User: The target is a bacterial nucleotidyltransferase substrate binding protein of the HI0074 family.

Target sequence: MKSKDIRWVQRFSNFNKALDKLEEAVSRIQEDYPIDKEGNIADDQFLDDILKEGLIQRFEYTHELAWNVMKDFLIHAGNTNIFGSKDASREAFSAGLIENGEIWMDMIKSRSKTSHTYNEETADEIFFKIMNQYIQEFIQFRDKMQEVKCNN

Starting binder: MSEGERERRERVKREILRVLRRAFRAIAAVFRAFGRVREEERRGGAGSAEVDRELRRRLEELFAATDRLEDLAAML

The two are predicted to dock like this:
């Protein structure tokens, strides 16, 4: 079986595209909209809300793709006990695909908070975590899975 | 800020809201496509190439909408 025909490899390609867009958004915010002392990226509240919401949306689908890559890889490797994002993250940690399992569990908690309740405090908390913690975890996961793919 | 600049910013903000609704629909479609993938797996089938292509198409639509939002935000 050629590597490009393996399901997790195909899913990983989609994850890479999503992470590229997330990285571009993080970089643009850092370069064009420096965060002030109070956590605001713009004096205009409308612009602040839109930039934060856009980043949170990118996080949501990037995380969805990431844990599905974990699941597809682990199933391909013979693990049949992957039923959701928590299982995928735990097993990925045990398999050495990720190092900071606690941060990945925090991502799941953040995903739960975003689906129905966008209050300003929740959005600010999650935005801060994306900018300062989650982006690095996605990059490390990409690098690990790229290594796995190339050593296949 | 001049009156003309205020009017331009208001037009950009209205366009942002329009594209945001498009992005929201695209995100919902992506998550529905993920649900279809999981449903096929739960039924014990190998993943279908058609379902995977649908997910990719919905992701491309989402990326286009979110790229547009970034461009519009930069105009403010």

All structures and binding effects here are computed predictions, not measurements.

Is the binder mutant with F31D and F63L better, worse or tied with the start?

Advisor: Far worse, by prediction. The binder's F31 originally rests against target E64, and its F63 against target K17, A18, K21 and Y61. The mutant has no reliably modelled pose. Lost packing, or an aspartate facing acidic E64, could be responsible, but the replacements cannot be judged separately. The start remains the reference, the best design so far.

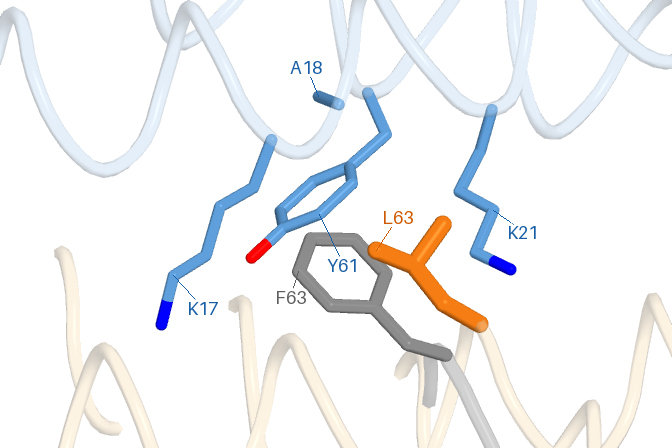
F63L beside target K17, A18, K21 and Y61, with the old side chain gray, the new orange and target residues blue. Each close-up shows one of several predicted models, with close polar atoms joined by dashes; the text goes by what most predictions agree on, which may be fewer bonds.

User: Where does F63S alone stand?

Advisor: Far behind the reference in predicted binding, again without a dependable pose. Small, polar serine probably cannot cover the target patch around A18 and Y61 that phenylalanine reaches from the binder's second helix.

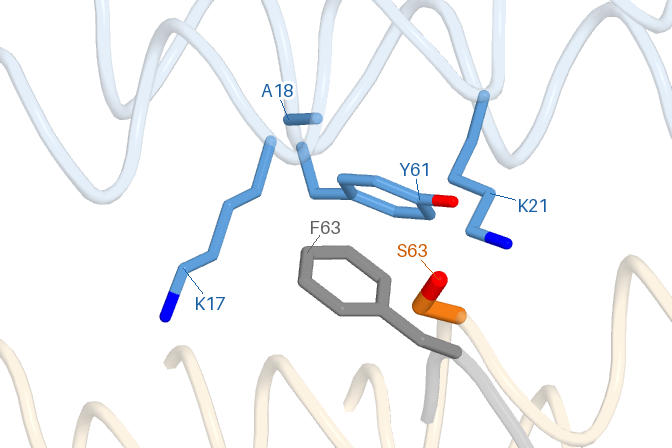
F63S laid onto the reference pose, with target K17, A18, K21 and Y61.

User: Would the binder bind better or worse after A74R?

Advisor: Neither, it is expected to be similar. On the second helix, alanine only grazes target Y33. Arginine forms a salt bridge with target D32 but approaches positive R28, so attraction and repulsion may cancel. The reference stays.

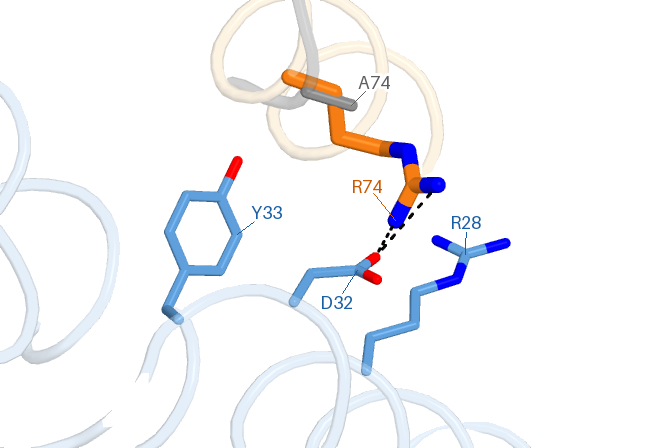
A74R with target R28, D32 and Y33.

User: Does I27K lose or gain affinity?

Advisor: It gains predicted affinity and becomes the reference. Isoleucine on the first helix lies against target Q57, whereas lysine makes a salt bridge with target E60. A long, positive side chain seems to suit this polar, acidic spot. Binder T66 and D67 also gain polar contacts with target R58.

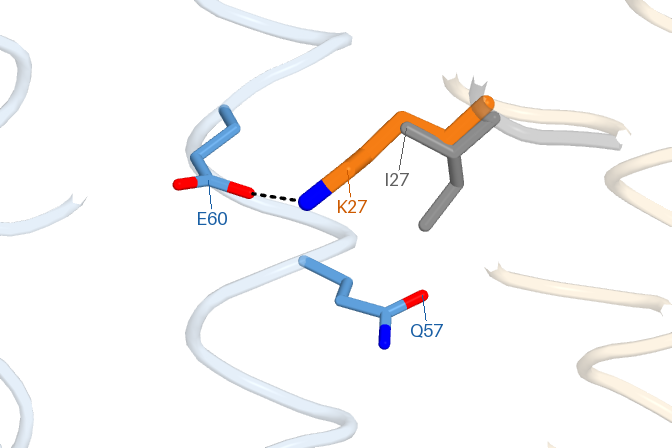
I27K with target Q57 and E60.

User: Imagine a mutant differing from this reference only by S48L. How does its affinity compare?

Advisor: Modelled affinity is higher, so L48 is carried forward. Serine, early in the second helix, hardly reaches target R7, while leucine settles against it. Arginine's hydrocarbon stem can support nonpolar packing, which may explain the gain. Binder D52 also recovers a salt bridge with that arginine.

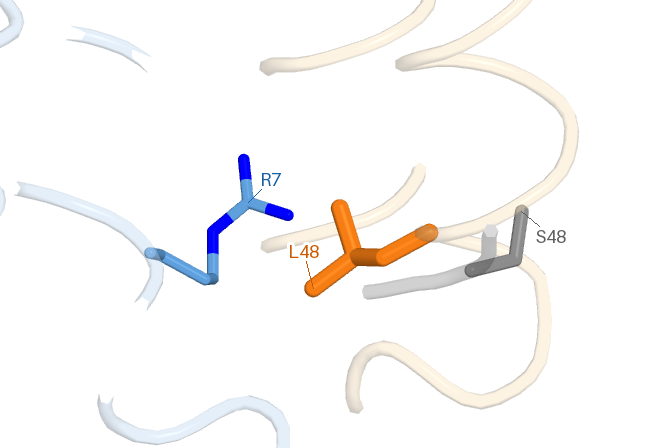
S48L with target R7.

User: Is K13Y a gain or a loss for binding?

Advisor: A large predicted loss. Both side chains contact target F46 from the first helix, but lysine's salt bridge with target D44 becomes a hydrogen bond, and binder R9 loses its own bridge to D44. Leaving that acid without either positive partner is a plausible cause.

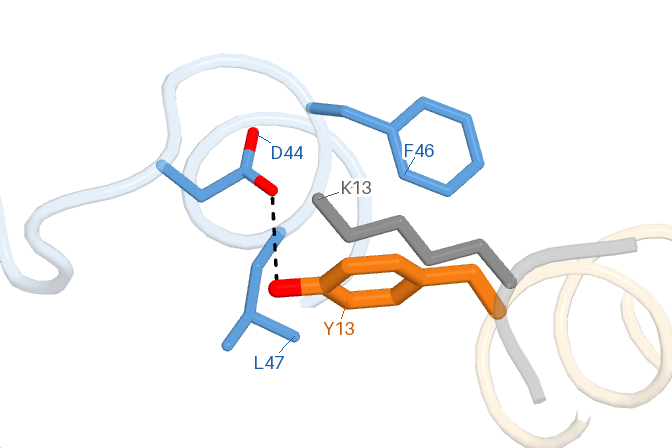
K13Y with target D44, F46 and L47.

User: How would you tag R56E: better, worse or tie?

Advisor: Better, as computed, making it the new reference. Arginine on the second helix hydrogen bonds to target N14. Glutamate keeps that partner, adds a hydrogen bond to target Q10 and forms a salt bridge with target R11. Negative charge appears to fit this basic area better.

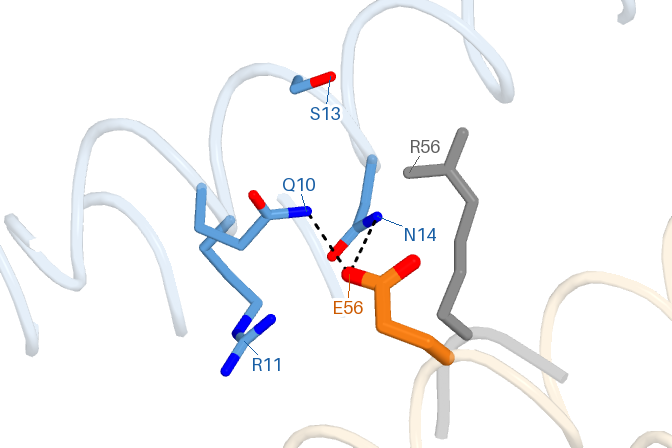
R56E with target Q10, R11 and N14.

User: Where does F63W stand relative to that reference?

Advisor: Behind it in predicted binding. Tryptophan retains phenylalanine's contacts with target K17, A18 and Y61, reaches K21 and hydrogen bonds to Y61. However, binder F34 and L55 lose their packing against target R11. The larger ring may shift the binder enough to outweigh its local gains.

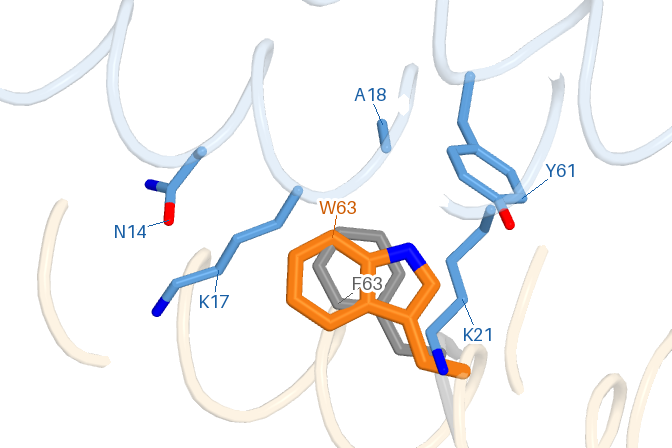
F63W with target K17, A18, K21 and Y61.

User: Is binding better or worse after L55M?

Advisor: Worse, according to the prediction. Leucine and methionine both lean on target R11 from the second helix, but neighbouring binder E56 loses its salt bridge to that arginine. The more flexible methionine may disturb the pairing.

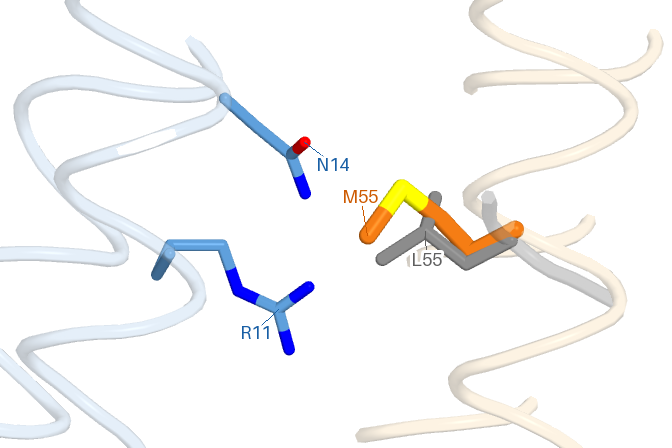
L55M with target R11 and N14.

User: Does F63L by itself gain or lose affinity?

Advisor: It is predicted to lose affinity. Leucine keeps contact with target Y61 but gives up K17 and A18, and binder L55 and E56 lose contacts with target R11. Since a larger ring also does worse, shape seems to matter here beyond simple hydrophobicity.

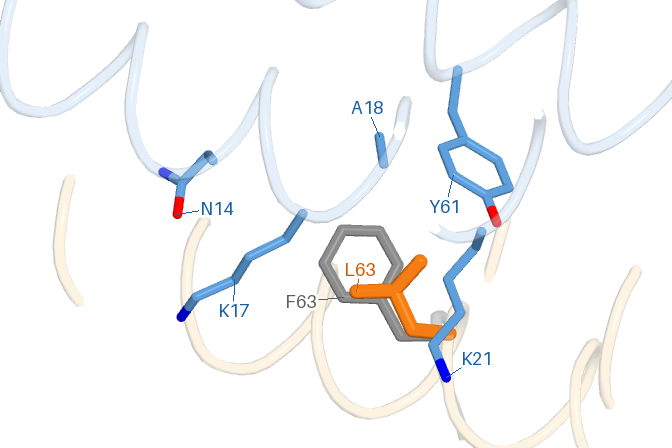
F63L with target K17, A18, K21 and Y61.

User: Suppose the reference takes both L62A and E70F. How does affinity compare?

Advisor: Computed affinity is higher, and both second-helix replacements join the reference. Alanine still touches target Y61, as leucine does. Position 70 trades salt bridges with target R28 and R58 for packing against A25, L51, G54 and R58, with a backbone hydrogen bond to R28. Binder K27 and V30 also come against target Y61. Covering nonpolar surface may help, as may a closer fit, but neither replacement can take the credit alone.

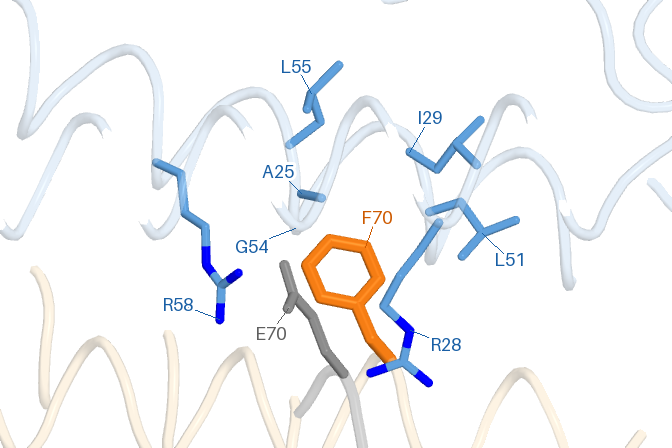
E70F with target A25, R28, L51, G54 and R58.

User: Does L17K count as a gain or a loss?

Advisor: A wash in the predictions, so L17 stays. Both side chains lie against target F46 from the first helix, with lysine's carbon chain presumably standing in for leucine.

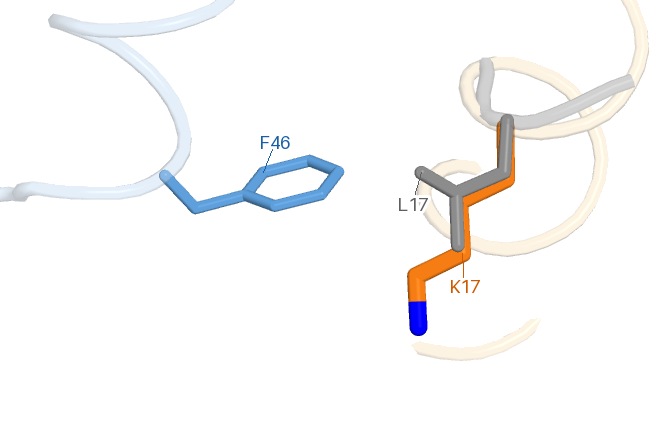
L17K with target F46.

User: Better, worse or tie for F24T?

Advisor: A predicted tie. Phenylalanine on the first helix rests on target E53, while threonine only brushes E53 and Q57. The ring's contact apparently contributes little.

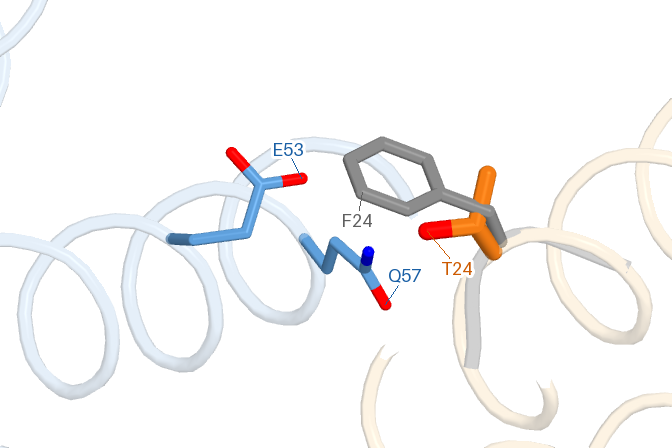
F24T with target E53 and Q57.

User: Where does V30L place?

Advisor: Level with the reference in modelled binding. Either side chain meets target Y61 from the first helix. Binder T66 gains packing against target R58 while binder L59 loses it against Y61, suggesting that the extra bulk merely redistributes contacts.

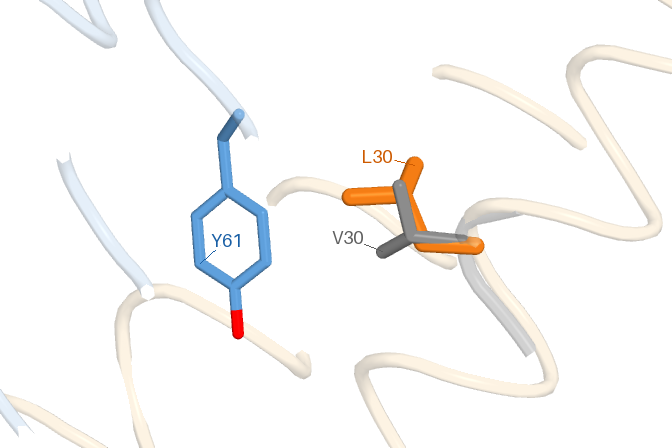
V30L with target Y61.

User: Would F24L bind better or worse?

Advisor: Neither, similar binding is expected. Like threonine, leucine gives up the ring's packing against target E53 and only skims E53 and Q57. This position seems tolerant of both polar and nonpolar side chains.

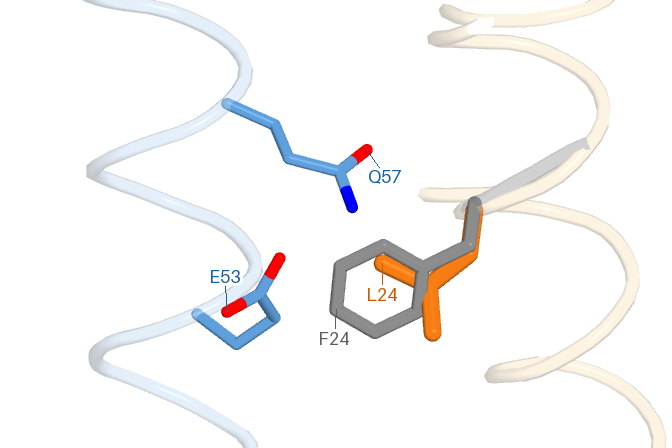
F24L with target E53 and Q57.

User: Is affinity lost or gained with F70L?

Advisor: Neither gain nor loss is predicted. Leucine retains the contact with target A25 and the backbone hydrogen bond to R28, but not the packing against L51, G54 and R58. The ring's wider reach therefore looks dispensable, though the reference keeps F70.

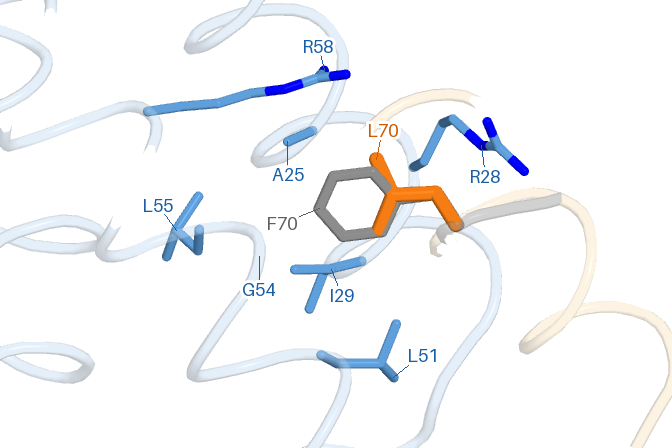
F70L with target A25, R28, L51, G54 and R58.

User: Picture the reference with E60D and F63I together. How does it compare?

Advisor: Predicted affinity is roughly unchanged, and neither is kept. On the second helix, glutamate scarcely meets target K17, whereas aspartate forms a salt bridge with it. Isoleucine loses target A18 but preserves packing against K17 and K21 and a backbone hydrogen bond to R58. The bridge might offset poorer packing, or isoleucine might simply fit; this pair cannot distinguish the two.

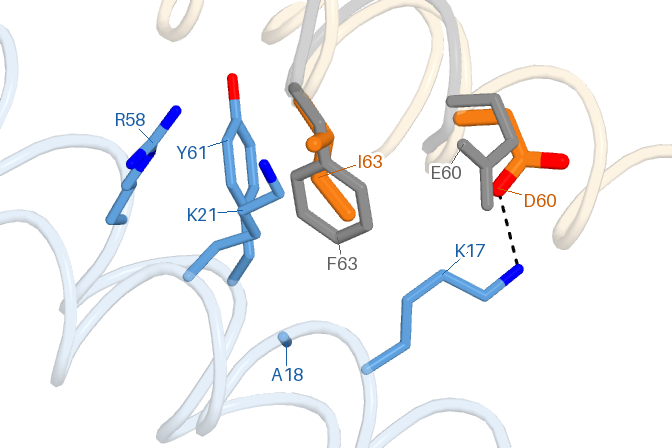
E60D and F63I with target K17, A18, K21, R58 and Y61.

User: Is E41R a gain or a loss?

Advisor: Neither, as modelled. Glutamate on the first helix pairs with target R7, R11 and K71 but sits near acidic D72. Arginine instead bridges to target D72, hydrogen bonds to N68 and lies against K71, while facing the positive charges of R11 and K71. This mixed patch seems to offer either charge a compromise.

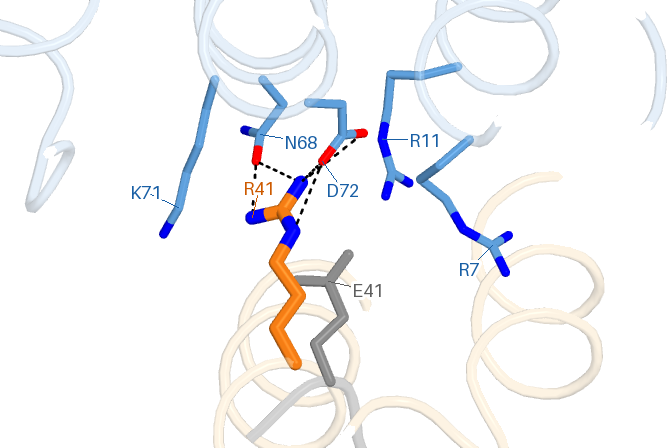
E41R with target R7, R11, N68, K71 and D72.

User: Which design is best overall?

Advisor: The one carrying I27K, S48L, R56E, L62A and E70F. It is predicted to bind far better than the start, with a confidently modelled interface.

Final sequence: MSEGERERRERVKREILRVLRRAFRAKAAVFRAFGRVREEERRGGAGLAEVDRELERRLEEAFAATDRLFDLAAML

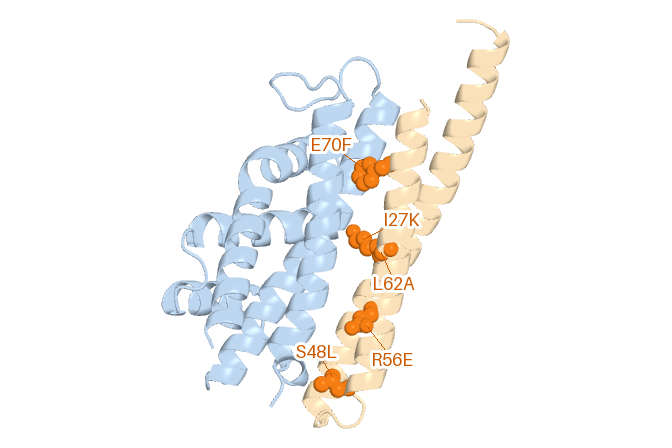
The final complex, with the target pale blue, the binder pale orange and side chains that differ from the start as orange spheres.

User: What does this target want from a binder?

Advisor: The predictions favor nonpolar packing along the target's helices, supported by matched charges. Binder V30, F31, L59 and A62 gather around target Y61, while binder F63 covers target K17, A18 and K21. Phenylalanine or leucine serves at binder position 70, near target A25, at least alongside A62. Leucine is favored at 48 against target R7, and binder I16 and L76 pack against target F46.

For charge, they favor lysine at binder position 27 facing target E60, and a positive partner such as binder R9 for target D44. Glutamate is preferred to arginine at 56, although its bridge to target R11 is not evident in the final complex.

Binder positions 17, 24, 30, 41 and 74 tolerate the replacements tried, without benefit. The predictions argue against L55M, F63L and F63W, and most strongly against K13Y, F63S and the combination of F31D with F63L.